Changing a minibinder against a Chloroflexota Nudix hydrolase domain-containing protein

The target is a Nudix hydrolase domain-containing protein from Chloroflexota.

Target sequence: MPQRDIRYQAAIVRDHHVLLVKVYDRTNGHQFWIFPGGGREPDEDAEACVRREVHEETSLTVIVERLLWVTPDIPEGGYTWLHTYLCRVVTGEARPGSDPDDAHDELATIRDVAWFDLRDPAQWNPELAAAKATPPLLHQLRSLLGYAS

Starting binder: MSESERAASSFERFMEVLEEMAKEVKESGLSPKEVFEKNKGELRKVFQDFYGDAGEEFSDEHLFRYLESYLRSQ

Predicted complex (target, then binder):
Amino acid sequence: MPQRDIRYQAAIVRDHHVLLVKVYDRTNGHQFWIFPGGGREPDEDAEACVRREVHEETSLTVIVERLLWVTPDIPEGGYTWLHTYLCRVVTGEARPGSDPDDAHDELATIRDVAWFDLRDPAQWNPELAAAKATPPLLHQLRSLLGYAS
Amino acid sequence: MSESERAASSFERFMEVLEEMAKEVKESGLSPKEVFEKNKGELRKVFQDFYGDAGEEFSDEHLFRYLESYLRSQ
């Protein structure tokens, strides 16, 4: 099955924490923590996509600072590549998006948002620690931002 | 080496392996599938180094899609 090509996603960092969203996938009943993000709309550039997806999923307005990496998605992730951007909060309080029409994936819903402390992975909740794709990217983020020493 | 440093190094190696495979496709006359079959063990290993146990159950067909996508983007 052809997958969507690129997921544009945000590493939103504030006060030593990164924001993740918990997604419920109605096609298989699985829940997992992931960076907020999704696929581009027609005529949308990558940074506009990131800002839109973040707002839809978390209620935050952010600015995109820079592209951090291009990494492969896992097979179950639904994309081929993940493009992860460093973002900073401009305004808002993080909470799950409430408008179904703003959801980026018709068969998935945002169930929760939470800030995770980059300084201490041992304190991450068990659901995050057990996720397949997100912890490697979080460890990559920790290394980049100087938390992994 | 910390877990975070190991993950970053493994991803860089994953992309290097794809680049080397794409170069071989262009230079050798072999098909992308043939080049993949020759090199898929290394590609799988560095993918598994990045994703840990989560990367152990990737099908060859899925891994091959990374090479196809990479070639398409050239």
């Amino acid at each position: 099955m052809p997958q969507r090509d690129i997921r544009y996603q945000a590493a939103i960092v504030r006060d030593h924490h990164v924001l993740l969203v918990k997604v419920y996938d109605r096609t298989n009943g699985h829940q997992f923590w992931i960076f907020p993000g999704g696929g581009r709309e027609p005529d949308e550039d990558a940074e506009a996509c990131v800002r839109r997806e973040v707002h839809e999923e978390t209620s935050l307005t952010v600015i995109v600072e820079r592209l951090l990496w291009v990494t492969p998605d896992i097979p179950e992730g639904g994309y081929t590549w993940l493009h992860t951007y460093l973002c900073r909060v401009v305004t808002g309080e993080a909470r799950p998006g409430s408008d179904p029409d703003d959801a980026h994936d018709e068969l998935a819903t945002i169930r929760d948002v939470a800030w995770f402390d980059l300084r201490d992975p041992a304190q991450w909740n068990p659901e995050l620690a057990a996720a397949k794709a997100t912890p490697p990217l979080l460890h990559q983020l920790r290394s980049l931002l100087g938390y992994a020493s | 080496m910390s877990e975070s440093e190991r993950a970053a190094s493994s991803f860089e190696r994953f992309m290097e392996v794809l680049e080397e495979m794409a170069k071989e496709v262009k230079e050798s006359g072999l098909s992308p599938k043939e080049v993949f079959e020759k090199n898929k063990g290394e590609l799988r290993k560095v993918f598994q180094d990045f994703y840990g146990d989560a990367g152990e159950e990737f099908s060859d067909e899925h891994l091959f899609r990374y090479l196809e996508s990479y070639l398409r983007s050239q």

All structures and effects on binding described here are computed predictions, not measurements.

Y51E ranks lower than the starting design. The binder's Tyr51, on helix 2, hydrogen bonds to the backbone of the target's Pro72 and lies against Pro72, Ile74, Ala133 and Pro136. With glutamate there, the binder cannot be placed reliably. A charged side chain probably makes a poor substitute for a ring in such nonpolar surroundings. The starting design remains the current lead.

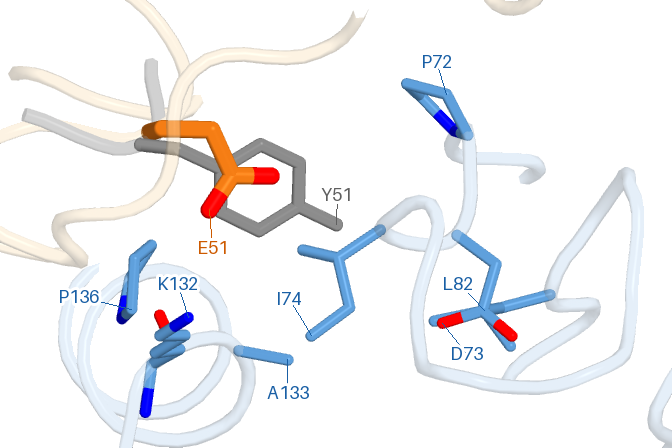
Y51E overlaid on the earlier pose near target Pro72, Ile74, Ala133 and Pro136, with the old side chain gray, the new one orange and target residues blue. These views use one predicted model apiece and draw its polar contacts as dashes; the text follows the consensus of the predictions, so the two can differ.

With K38R, predicted binding is essentially unchanged. Neither lysine nor arginine at this helix 2 position makes a lasting contact with the target, and the positive charge is preserved, so there is little for the interface to register. Lys38 stays.

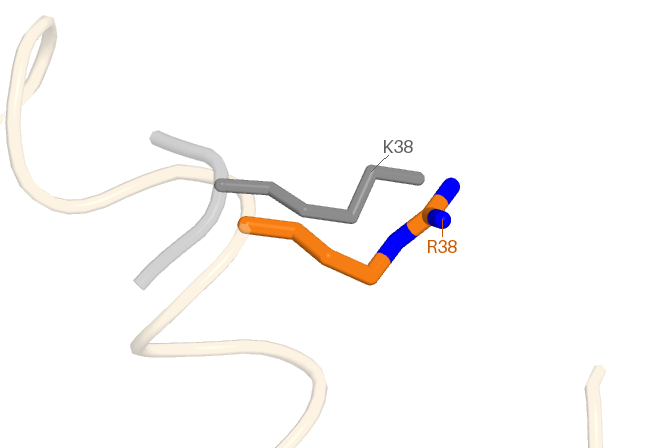
K38R, with no target residue close enough to be drawn.

The combination of A7V, M15F and E57N is predicted to be advantageous. On binder helix 1, Ala7 only grazes the target's Pro136, whereas the larger valine rests against both Pro136 and His139. Phe15 keeps the methionine's contact with target Trp81 and adds Val70. In the binder's loop, Asn57 brushes target Pro75 and Glu76, where Glu57 had no stable contact. Elsewhere, binder Tyr66 gains a hydrogen bond to the backbone of target Thr80, and binder Leu18 loses touch with Trp81. Extra nonpolar contact may help, but no single change can be given the credit. All three go into the current lead.

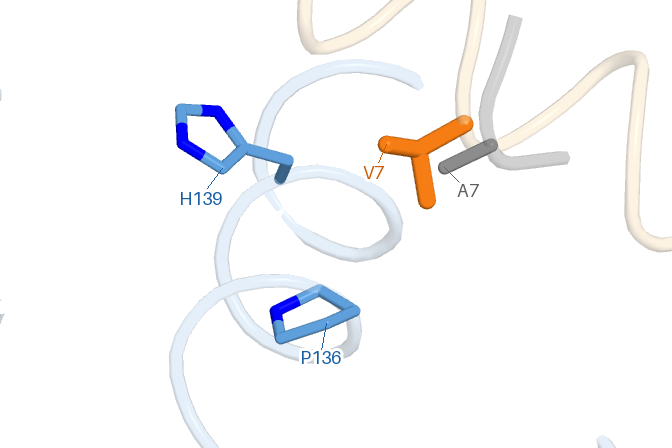
A7V beside target Pro136 and His139.

S4D is predicted to be tolerated, ranking about level with the current lead. Ser4, near the start of binder helix 1, hydrogen bonds to the target's His139, through both side chain and backbone, and to Arg142. Aspartate keeps a bond to His139, forms a salt bridge with Arg142, touches Ala148 and makes a backbone hydrogen bond to Ser143. The bond to the His139 backbone goes, as does one between binder Arg65 and target Gln3. This looks like an even trade between short polar side chains, and Ser4 is retained.

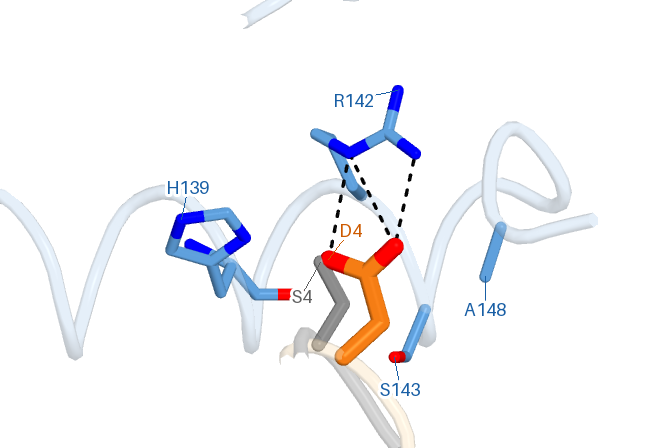
S4D among target His139, Arg142, Ser143 and Ala148.

Y51I scores far below the current lead. The tyrosine's hydrogen bond to the target's Pro72 backbone cannot be made by isoleucine, and the model gives no trustworthy arrangement of the complex. Being hydrophobic is evidently not enough here. A short, branched side chain probably cannot span the target surface from Pro72 and Ile74 to Ala133 and Pro136 as the ring does. Tyr51 stays.

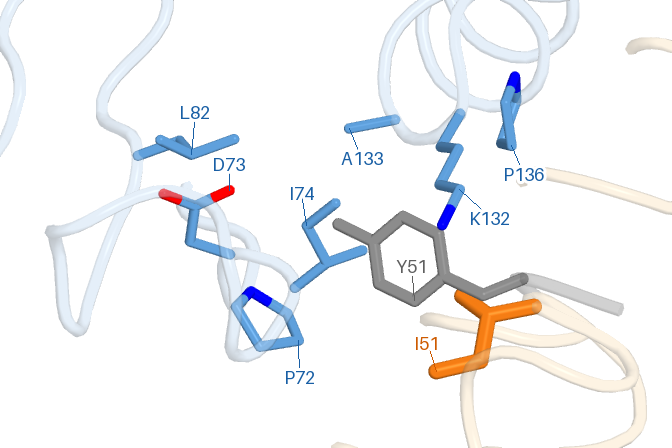
Y51I laid onto the earlier pose, near target Pro72, Asp73, Ile74, Ala133 and Pro136.

Predicted binding is reduced when A8N, A54W and S69W are made together. In the current lead, binder Ala8 just reaches target Ser143, Ala54 in the loop sits against target Lys132, and Ser69 on helix 3 touches and hydrogen bonds to target Trp81. The variant's binding position is too uncertain to read new contacts from it. Putting tryptophans where small residues meet the target could cause crowding, but the effects cannot be separated, and none of these changes is kept.

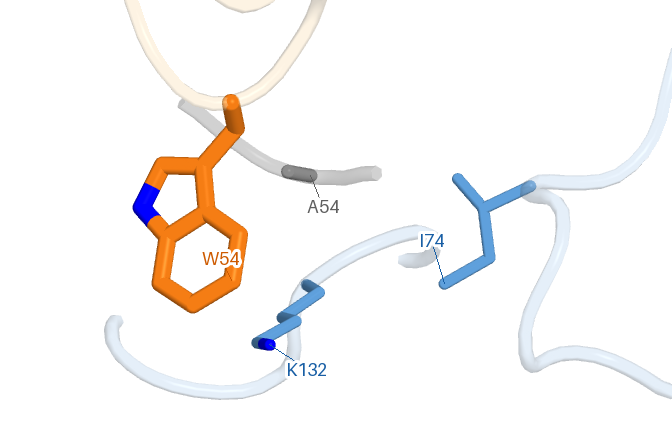
A54W superimposed on the earlier pose, next to target Ile74 and Lys132.

F11N ranks far higher than the current lead. Phe11, on binder helix 1, lies against the target's Thr71 and Pro72. Asparagine keeps the Thr71 contact and hydrogen bonds to the backbone of Val70, in a target strand. Binder Phe50 also gains contact with target Thr71 and Gln140. The likely explanation is that the amide satisfies a backbone group that a phenyl ring cannot, while its smaller size lets helix 2 settle in. The gain comes even though binder Phe58 leaves target Ile74, and the bonds from binder Arg65 and Tyr66 to target Gln3 and Thr80 disappear. This variant becomes the current lead.

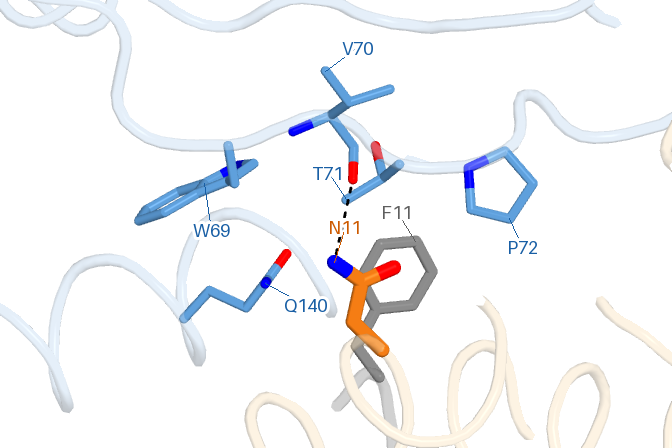
F11N beside target Trp69, Val70, Thr71, Pro72 and Gln140.

S4Y is predicted to be severely damaging. Tyrosine touches the target's His139, Ser143 and Ala148, but makes none of the serine's hydrogen bonds to His139 and Arg142. Target Gln140 also trades contact with binder Phe50 for contact with Val7. The ring seems too large to put its hydroxyl where the serine's sits, and added surface does not compensate. The serine is kept.

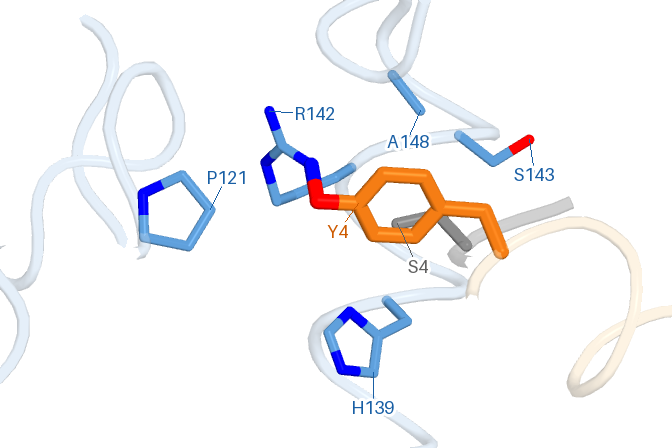
S4Y with target His139, Arg142, Ser143 and Ala148 around it.

Predicted binding is much weaker with Y51S. Serine has a hydroxyl, but on a side chain presumably too short to reach the target's Pro72 backbone or cover the nonpolar patch around it. Once again, no dependable docking emerges. Alongside the glutamate and isoleucine results, this suggests that the position needs the ring and the hydroxyl at its tip together, so Tyr51 remains.

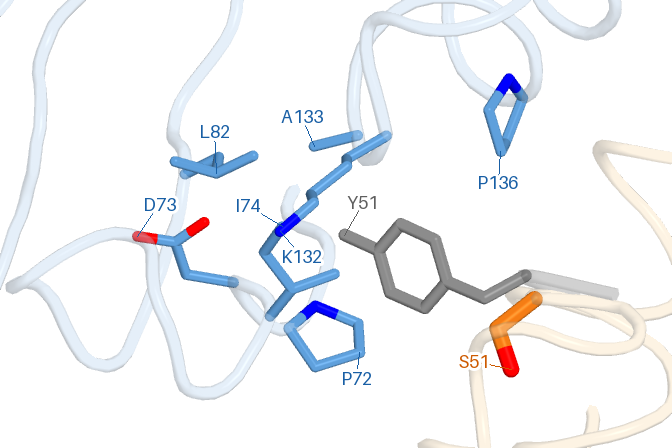
Y51S placed on the earlier pose, near target Pro72, Ile74, Ala133 and Pro136.

A variant carrying S4E, F14Y and Y70D ranks far lower than the current lead. Glu4 hydrogen bonds to target His139 and forms a salt bridge with Arg142, much as aspartate did. Tyr14 keeps the phenylalanine's contacts with target Pro72 and Trp81, adds Thr71, and bonds to the Val70 backbone. Meanwhile, binder Asn11 loses both its bond to Val70 and its contact with Thr71, and Val7 shifts from target His139 to Gln140. On helix 3, Asp70 gives up the tyrosine's faint contact with Trp81. Tyr14 may be displacing Asn11, though no change is tested alone here. All three are dropped.

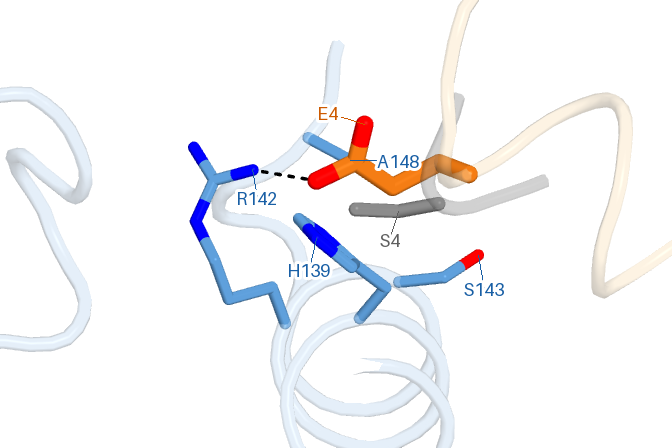
S4E next to target His139, Arg142, Ser143 and Ala148.

E5T leaves predicted binding about where it was. Glu5 on binder helix 1 only skims the target's Ser143, and threonine skims Ser143 and Ala148. Such a peripheral position seems to depend little on charge or length, and the current lead keeps Glu5.

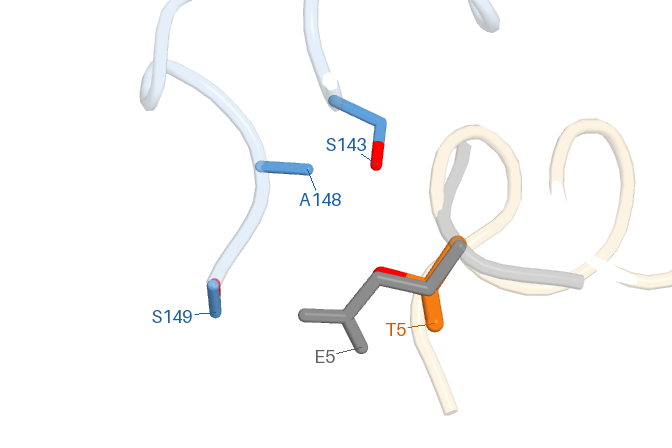
E5T near target Ser143, Ala148 and Ser149.

With F15Y, predicted binding is sharply reduced. Like phenylalanine, the tyrosine rests against target Val70 and Trp81, and its hydroxyl adds hydrogen bonds to the backbone of Val70 and Thr71. Binder Phe58 also regains target Ile74. However, binder Asn11 loses its hold on Val70 and Thr71, as it did in the variant containing Tyr14. The hydroxyl appears to compete for the same stretch of backbone, so the new bonds come at the expense of a more useful one. The change is not carried forward.

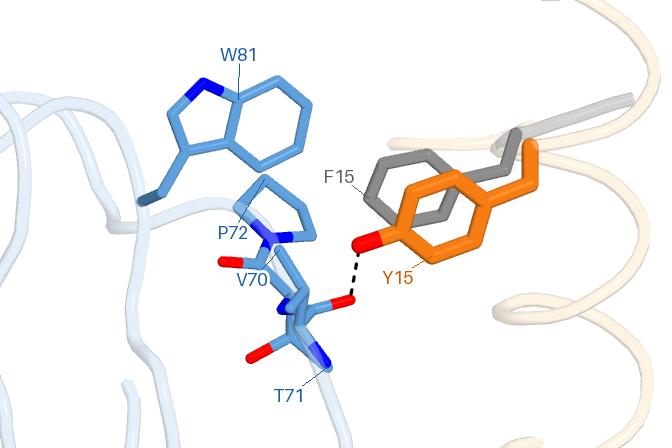
F15Y beside target Val70, Thr71, Pro72 and Trp81.

F15M, which restores the starting residue, scores above the current lead. Methionine keeps the contact with target Trp81 and gives up Val70, while binder Ala8 comes to rest against target Gln140. A flexible nonpolar chain may fit next to Asn11 more easily than either ring. The comparison is made with Asn11 present, so it does not tell us what M15F contributed alongside Phe11. The Met15 variant is now the current lead.

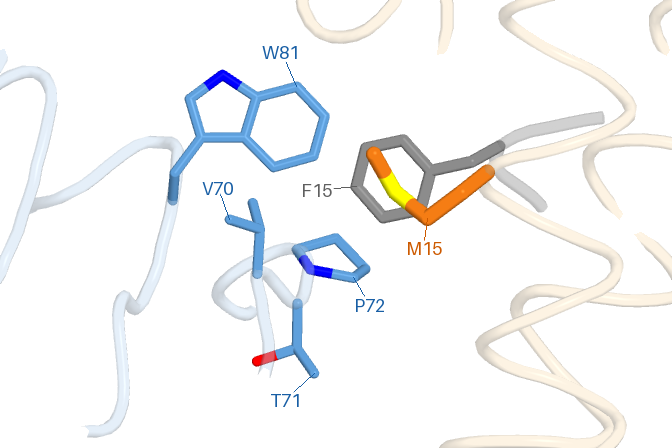
F15M with target Val70, Thr71, Pro72 and Trp81 nearby.

Predicted binding is weaker with F47Y. Phe47 on binder helix 2 sits against the target's Pro72, and tyrosine preserves that contact while adding a hydrogen bond to the Asp73 backbone. The contacts do not explain the drop, although the cost of taking a hydroxyl out of water is one possibility. Phe47 is retained.

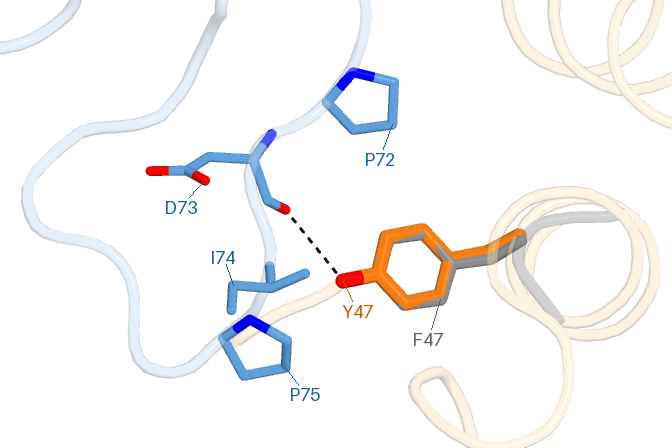
F47Y next to target Pro72, Asp73, Ile74 and Pro75.

Together, E3V, A8F and G55A are predicted to be highly damaging. Binder Val3 touches target His139 just as the glutamate does, and Phe8 extends the alanine's contact with target Gln140 to Ser143. Loop position 55 has no persistent target contact as either glycine or alanine, and binder Ser2 loses target Ala148. These small differences do not account for so large a fall. Crowding at position 8 or strain in a loop deprived of its glycine is possible, but neither is isolated. The current lead stands.

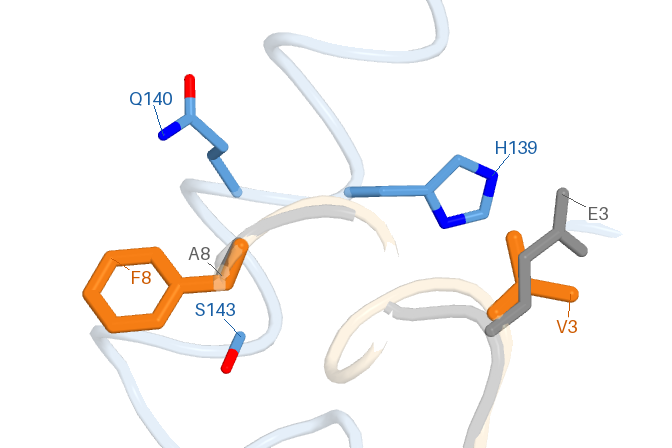
A8F and E3V near target His139, Gln140 and Ser143.

S4H ranks far below the current lead. The serine's hydrogen bonds to target His139 and Arg142 vanish, and histidine makes only glancing contact with Ser143 and Leu144. Binder Ser2, Val7 and Ala8 also lose their respective contacts with target Ala148, His139 and Gln140. As with tyrosine, a ring seems not to fit where a short polar group does, and here the start of helix 1 appears to be dislodged. Ser4 stays.

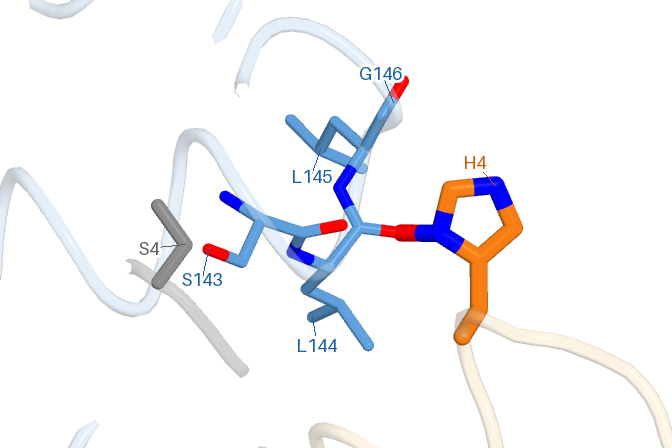
S4H with the old binder laid onto the new pose, near target Ser143, Leu144, Leu145 and Gly146.

The best design overall is the lead produced by F15M, which differs from the start by A7V, F11N and E57N. It ranks far higher than the starting design, and its interface is predicted with confidence.

Final binder: MSESERVASSNERFMEVLEEMAKEVKESGLSPKEVFEKNKGELRKVFQDFYGDAGENFSDEHLFRYLESYLRSQ

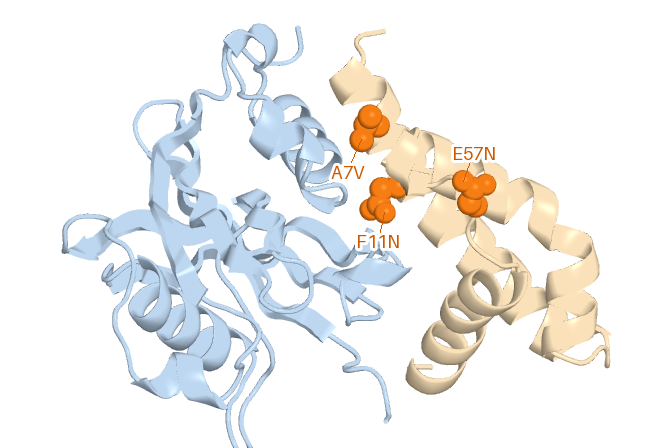
The whole final complex, with the target pale blue, the binder pale orange and the side chains that differ from the start as orange spheres.

The predictions favor a binder that covers the target's nonpolar surface around Pro72, Trp81 and Pro136 and adds well-placed hydrogen bonds. Binder position 51 wants tyrosine, which bonds to the Pro72 backbone while bridging to Ala133 and Pro136. Position 11 does much better with asparagine, bonded to the Val70 backbone, than with phenylalanine. Position 4 wants a short polar side chain facing His139 and Arg142, with serine and aspartate about equal. Methionine is preferred at 15, against Trp81, and phenylalanine at 47, against Pro72. Binder Phe14, Phe50 and Tyr66 supply further aromatic contact in the model, though none is changed on its own, and Val7 and Asn57 are supported only as part of a group.

The predictions argue against replacing Tyr51, putting rings at position 4, or adding hydroxyls that compete with Asn11 for the target's strand. An extra hydrogen bond is no guarantee of better predicted binding, as Tyr15 and Tyr47 show. Binder positions 5 and 38 tolerate the changes tried but gain nothing from them.